The target is a DUF2218 domain-containing protein from Alphaproteobacteria.

Target sequence: MNPAQSDVATPHASRYLSQLLKHFAHKLPVEMEEGSGRIAFPAGVCSLAAEPDVLHMRVDAVDDAECGRLMNVVERHLVRFAFRETLSVDWRTAAWSTEP

Starting nanobody, numbered sequentially along the chain: QVQLQESGGGLVQSGGSLRLSCAASRNIPILLAMGWYRQAPGNQRELVASIIFVVITNYVDSVKGRFTISRDIAENTVYLQMNSLNPEDTAVYYCKGFRWLRGIDTHYWGKGTQVTVSS

Here is the predicted structure of the unmutated complex.
């Protein structure tokens, strides 16, 4: 099972990061750091990091089906928060490194 | 400076148990994933078990059902409970940490702790 990553171009990355973390913190464990955070879903983890012009997103899940579900959940919420702009959200599969 | 600190290794008889611990230094952010590798003399280092956050675990086939990986997120610490040990489990066990930040992977390694299983 490989994680999925997306680097979303936006000048509002920090705002979207905060909105995502706060939204899910109502129901799920959320870890927050300056400029980054992660959300613990029942079958996976969403990791987020903001730079001035990019929101970095990563999904790790127990299998490909759950990975797809989490990608959709995170993307739908992000797009809703970004109602004033059109985001290009392109996910890519990253190889999971199991060796040094 | 020590970034990951292993403990709990030692000598144990076949059939016995050990519990390894590995704590990340306080200056290290909470890691996305942690795991255990081992290396016996003359062999390459191999993955034993890994855990992503607290939800996704993986094990090499030879330890499934005998070893359990777990984590204390608040203490940024990972554990490996090793039961039903046999001499083939003898190795130096290394803690590994993985941090994902802004799409950049950072890997942390401990210095290792010896596990010796006698007949």

All structures and binding effects here are model predictions, not experimental findings.

## Mutant 1: position 32

The binder's Leu32, in CDR1, rests against the target's Arg38 and Arg58. What does an aromatic ring, L32F, do here?

Result: Predicted binding is much weaker, and the starting design remains the running best. No reliable pose emerges, so the contacts offer no explanation, though the rigid ring may fit poorly between the arginines.

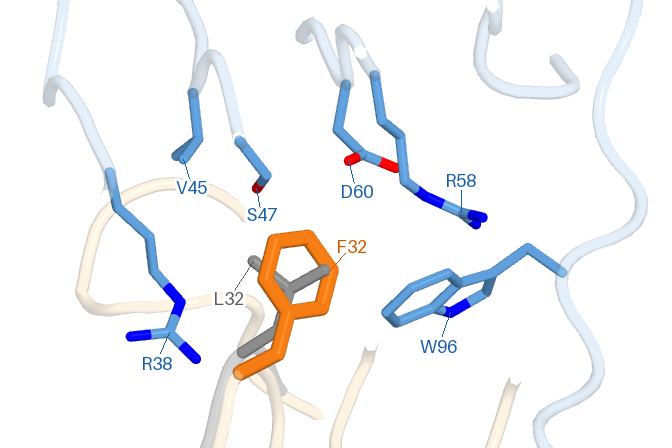
L32F beside target Arg38 and Arg58, with the old side chain gray, the new orange and target residues blue. Each close-up shows one of several predicted models, with close polar atoms joined by dashes; the discussion ignores those that don't recur across predictions.

## Mutant 2: positions 32, 55 and 56

Besides Leu32, consider binder Val55, which grazes target Phe41, Pro42, Gly44 and Val45, and binder Ile56, which touches target Asp60, Ala61 and Val62. How do L32D, V55M and I56N fare together?

Result: The calculation strongly disfavors them and finds no convincing pose. Making two hydrophobic contact residues polar may be costly, but the mutations cannot be judged separately.

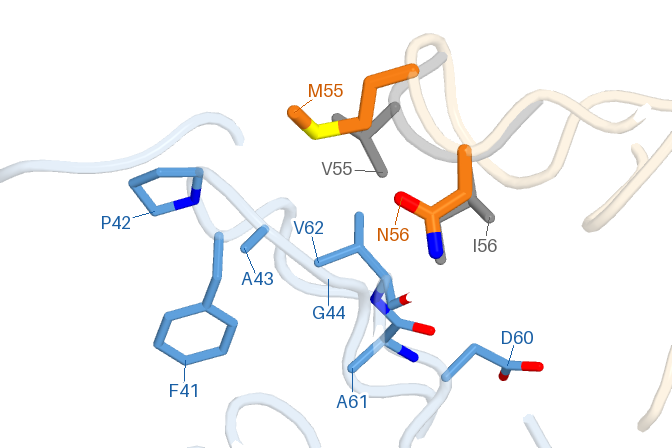
I56N and V55M, laid onto the earlier pose, near target Phe41, Gly44, Asp60 and Val62.

## Mutant 3: position 52

The binder's Ile52, in CDR2, lies against target Asp60 and Trp96. Does its isomer, through I52L, behave differently?

Result: This mutant is predicted to bind worse. Leucine keeps those partners and adds target Val45, while binder Ile56 loses Asp60. Branching farther from the backbone may disturb the neighboring fit.

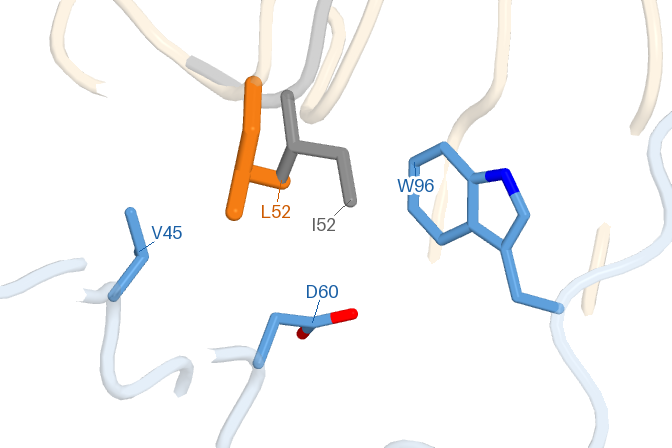
I52L with target Val45, Asp60 and Trp96.

## Mutant 4: position 53

Binder Phe53 covers target Glu31, Arg38, Ala40 and Val45. What about a larger ring, F53W?

Result: Predicted binding is stronger, and F53W enters the running best. Tryptophan retains Glu31, Arg38 and Val45 but leaves Ala40. Its broad, electron-rich ring may suit the arginine and the carbon chain of the glutamate.

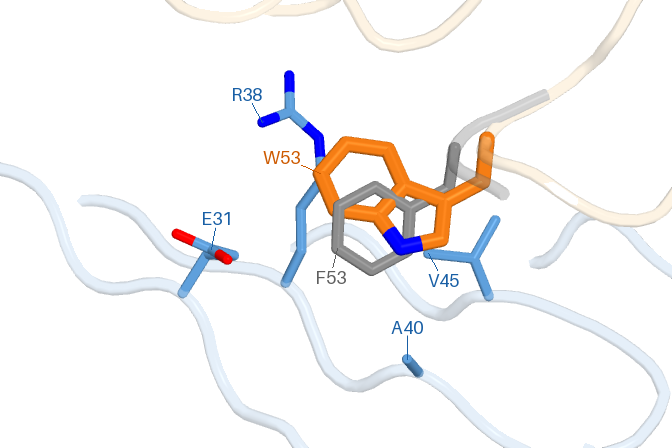
F53W with target Glu31, Arg38, Ala40 and Val45.

## Mutant 5: position 98

In CDR3, binder Phe98 touches target Arg58 and Trp96. What happens when F98I removes the ring?

Result: Predicted binding is essentially unchanged, so Phe98 stays. Isoleucine keeps only Trp96, while binder Asp105 forms a salt bridge with Arg58, perhaps compensating.

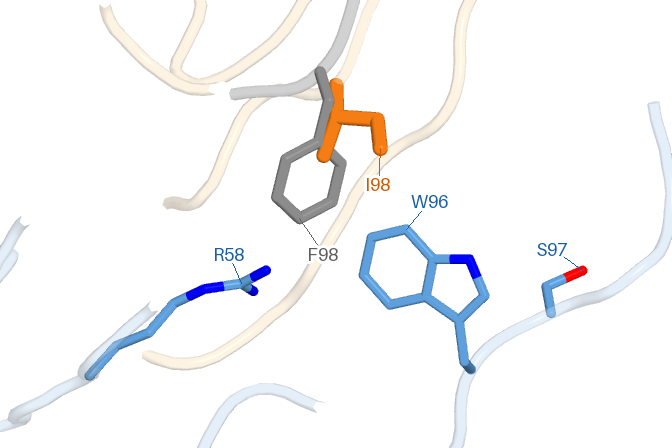
F98I with target Arg58, Trp96 and Ser97.

## Mutant 6: position 107

Binder His107 only brushes target Ser97. Does H107F make a difference?

Result: The calculation has no real preference, and His107 stays. Phenylalanine settles against Ser97, but a small polar partner probably offers it little.

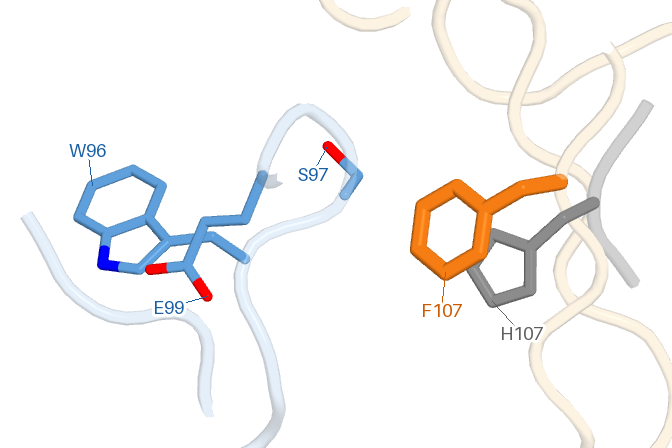
H107F near target Trp96, Ser97 and Glu99.

## Mutant 7: positions 52, 101 and 102

Binder Ile52 touches target Asp60 and Trp96, and binder Leu101 skims target Ala49. The binder's Arg102 rests on target His56 and Glu51, forming a salt bridge with the latter. What follows from I52L, L101P and R102F?

Result: The mutant is predicted to bind far worse. Pro101 meets Ala49 and Phe102 covers Ala49, Glu51 and His56, but the salt bridge is gone, and Leu52 exchanges Trp96 for Val45. I52L was already disfavored alone; the lost charge pair may add to the cost.

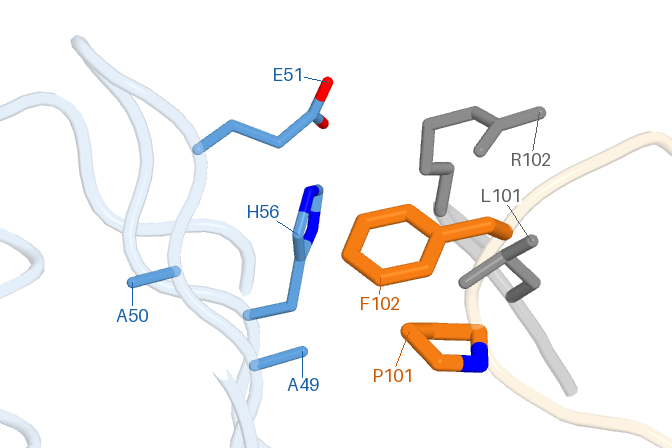
R102F and L101P, with the old binder laid onto the new pose, near target Ala49, Glu51 and His56.

## Mutant 8: position 56

Binder Ile56 lies along target Asp60, Ala61 and Val62. How does proline, I56P, compare?

Result: Predicted binding is much weaker. Pro56 retains only a glancing contact with Val62. Its ring probably reaches too little of this patch and may constrain the CDR2 backbone.

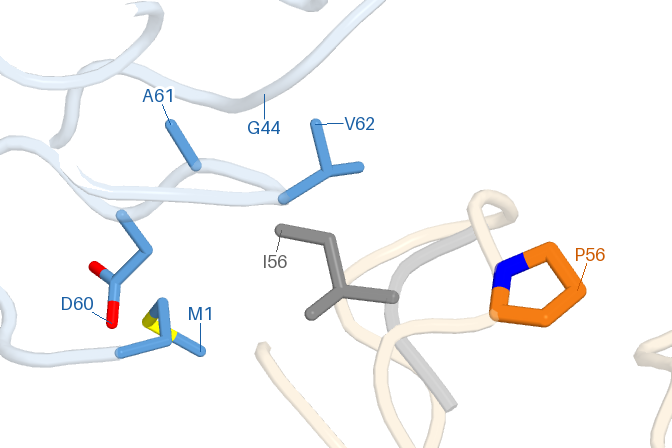
I56P near target Asp60, Ala61 and Val62.

## Mutant 9: position 52

Binder Ile52 still contacts target Asp60 and Trp96. What if I52V shortens it by one carbon?

Result: The calculation favors this mutant, which becomes the running best. Valine keeps Asp60 and gives up Trp96, so added contact is not the explanation. Given leucine's result, the site may prefer a compact side chain branched near the backbone.

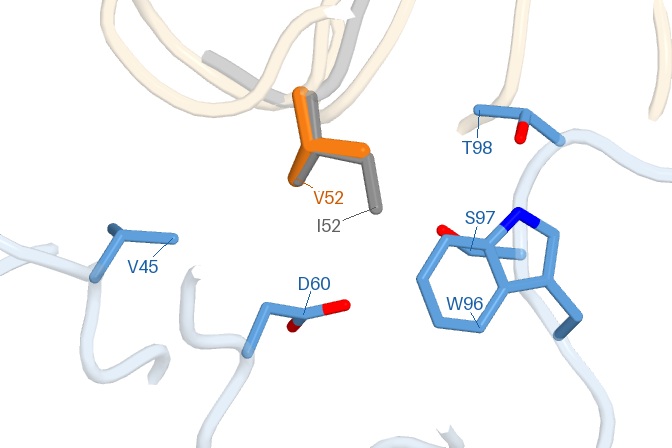
I52V near target Val45, Asp60 and Trp96.

## Mutant 10: position 104

Binder Ile104 has no lasting contact with the target. Does a positive charge, I104R, matter?

Result: Predicted binding hardly moves, and Ile104 stays. Arginine finds no steady partner either, which probably explains the indifference.

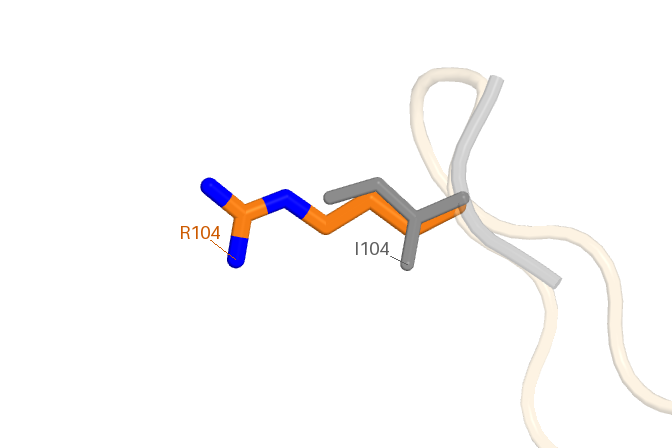
I104R, with no target residue close enough to be drawn.

## Mutant 11: position 30

The backbone of binder Ile30 hydrogen-bonds to target Arg38. What does I30P do?

Result: The mutant is predicted to bind about as well, and Ile30 stays. Proline preserves the bond, suggesting that the backbone matters more here than the side chain.

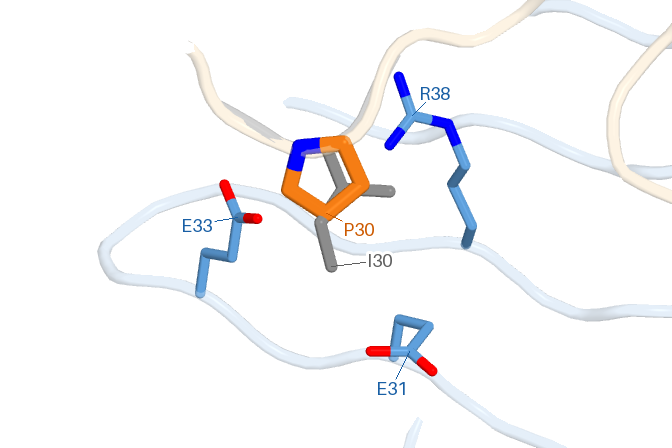
I30P near target Glu31, Glu33 and Arg38.

## Mutant 12: positions 54, 56 and 98

Binder Val54 has no steady partner, Ile56 touches target Asp60, Ala61 and Val62, and Phe98 now touches target Arg58 and Ser97. How do V54N, I56V and F98L perform together?

Result: Predicted binding is stronger, and all three join the running best. Asn54 remains free, Val56 trades Asp60 for target Gly44, and Leu98 rests on target Trp96. Binder Val52 and Val55 both gain target Val45, and binder Lys96 hydrogen-bonds to the Ser97 backbone, although binder Ile30 loses its bond to target Arg38. Smaller side chains may allow a closer fit, but no single mutation can take the credit.

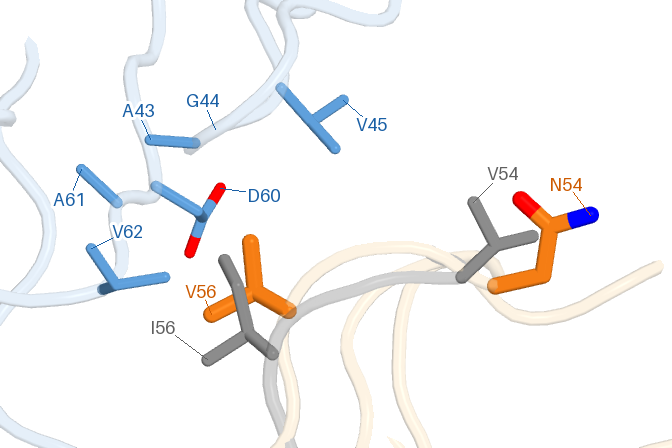
I56V and V54N near target Gly44, Val45, Ala61 and Val62.

## Mutant 13: position 52

Binder Val52 now sits against target Val45 and Asp60. With that acid nearby, what does V52R do?

Result: It is strongly disfavored by the calculation, with no dependable pose. Arginine could in principle pair with aspartate, but is probably too long for a site where valine outperformed isoleucine and leucine.

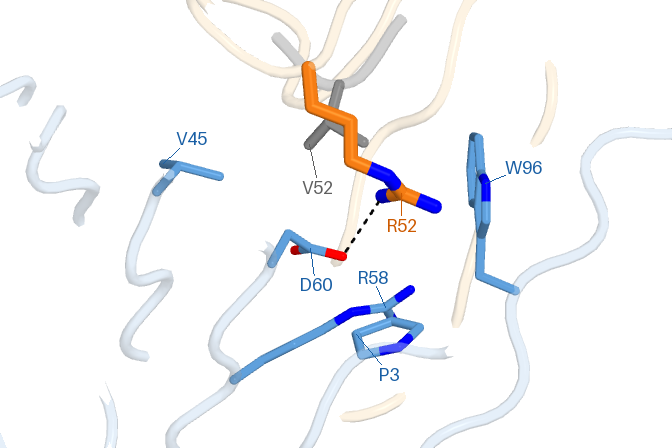
V52R near target Val45, Arg58, Asp60 and Trp96.

## Mutant 14: position 103

Binder Gly103 makes a backbone hydrogen bond to target Gln5. What happens when G103Q gives it a side chain?

Result: This mutant is predicted to bind much worse. Glutamine hydrogen-bonds to target Asp7 and touches target His56, but the Gln5 bond disappears. Binder Arg102 gains a salt bridge to target Glu51 yet loses its backbone bond to His56. Glycine may permit a loop shape that larger residues disturb.

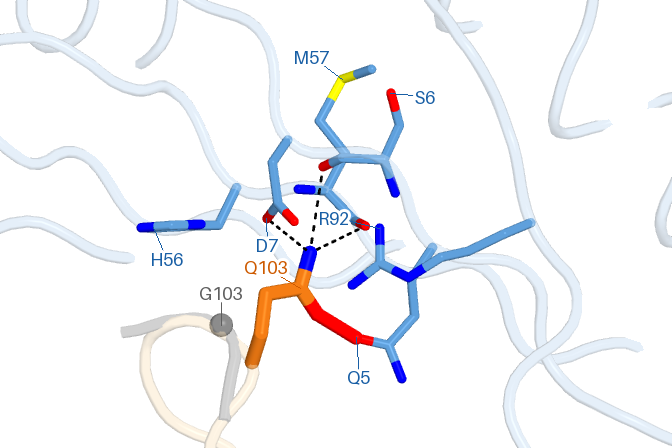
G103Q near target Gln5, Asp7 and His56.

## Mutant 15: position 98

Binder Leu98 leans on target Trp96. Does the branching change in L98I matter?

Result: Predicted binding is about the same, and Leu98 stays. Isoleucine also meets Trp96, so this contact seems to accept several hydrophobic shapes.

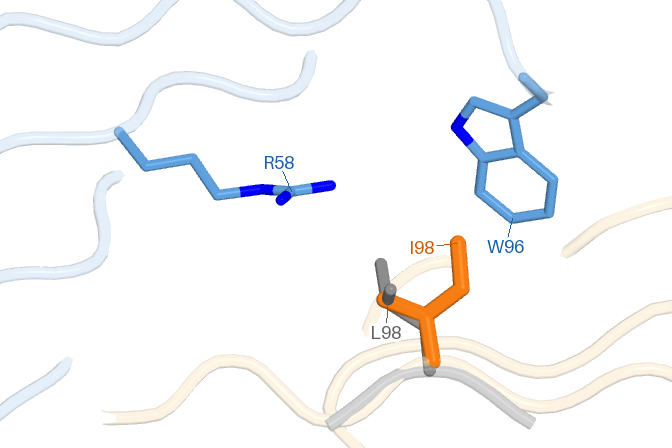
L98I with target Arg58 and Trp96.

## Mutant 16: positions 32, 55 and 105

Binder Leu32 rests on target Arg58, with which binder Asp105 forms a salt bridge, while binder Val55 touches target Gly44 and Val45. What comes of L32N, V55I and D105S?

Result: The calculation strongly disfavors the combination. Asn32 has no steady partner, Ser105 only grazes Arg58, and Ile55 exchanges Gly44 for target Ala40. Loosening both holds on Arg58 is a plausible cause, though no mutation is isolated.

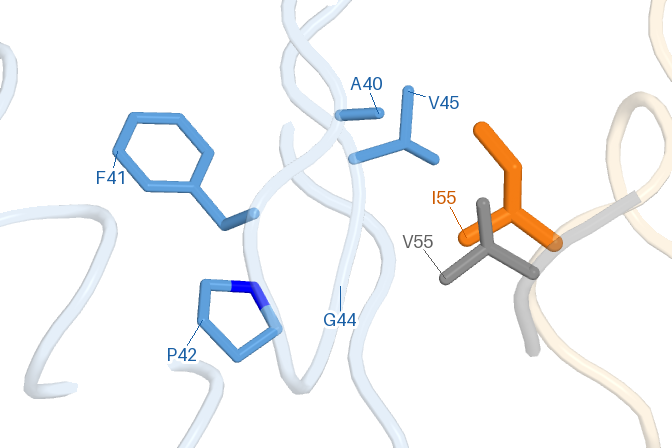
V55I near target Ala40, Gly44 and Val45.

## Mutant 17: positions 56, 98 and 103

Binder Val56 touches target Gly44, Ala61 and Val62, Leu98 touches target Trp96, and Gly103 bonds to target Gln5. How do V56N, L98E and G103I fare?

Result: Predicted binding is far weaker, and the pose shifts. Asn56 moves to target Met1 and Asp60, hydrogen-bonding to the latter; Glu98 remains on Trp96; and Ile103 meets target Ala49, Glu51 and His56 instead of Gln5. Losing glycine may contribute, as with G103Q, but so may the two polar replacements.

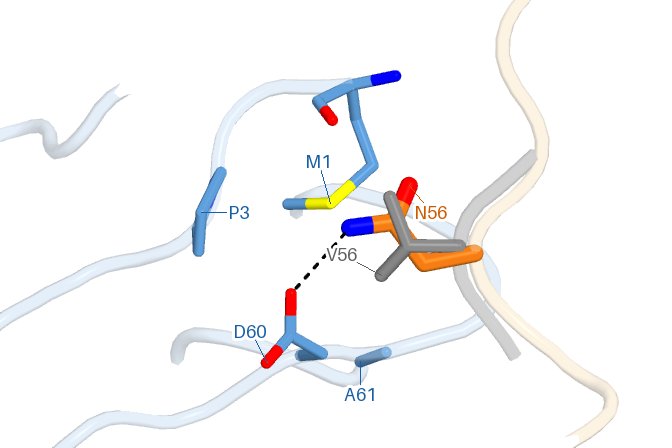
V56N, with the old binder laid onto the new pose, near target Met1, Asp60 and Ala61.

## What the target wants

The overall best is mutant 12, carrying I52V, F53W, V54N, I56V and F98L. It is predicted to bind far better than the starting design, with a confidently modelled interface.

Final sequence: QVQLQESGGGLVQSGGSLRLSCAASRNIPILLAMGWYRQAPGNQRELVASIVWNVVTNYVDSVKGRFTISRDIAENTVYLQMNSLNPEDTAVYYCKGLRWLRGIDTHYWGKGTQVTVSS

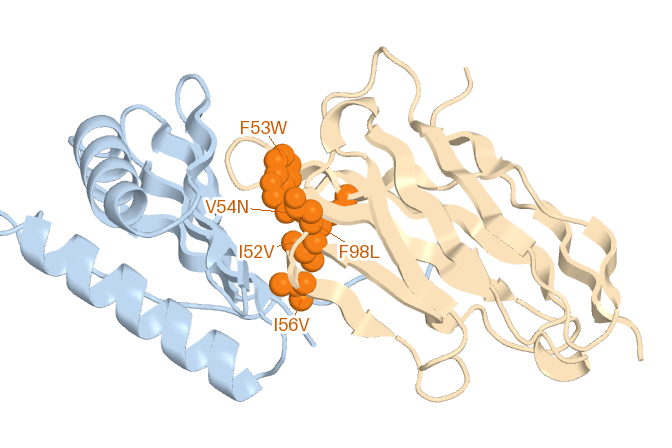
The final complex, with the target pale blue, the binder pale orange and side chains differing from the start as orange spheres.

In CDR2, the predictions favor tryptophan at 53 against target Glu31 and Arg38, and compact valine at 52 against target Val45 and Asp60. Binder Val55 and Val56 cover the neighboring surface around target Gly44 and Val62, though valine was never tested in isolation at either position.

The favored design holds target Arg58 with hydrophobic Leu32 and acidic Asp105, meets target Trp96 with leucine or isoleucine at 98, and keeps Arg102 beside target Glu51 and Gly103 bonded to target Gln5. Binder Trp100, on the target strands around Ser47 and His56, and framework Tyr37 and Trp109, on the target's tail, also carry the interface but were never varied.

The predictions argue against phenylalanine at 32, leucine or arginine at 52, proline at 56 and replacing Gly103. Polar residues at 32 and 56 appeared only in disfavored combinations, while the mutations at 30, 104 and 107 made little difference.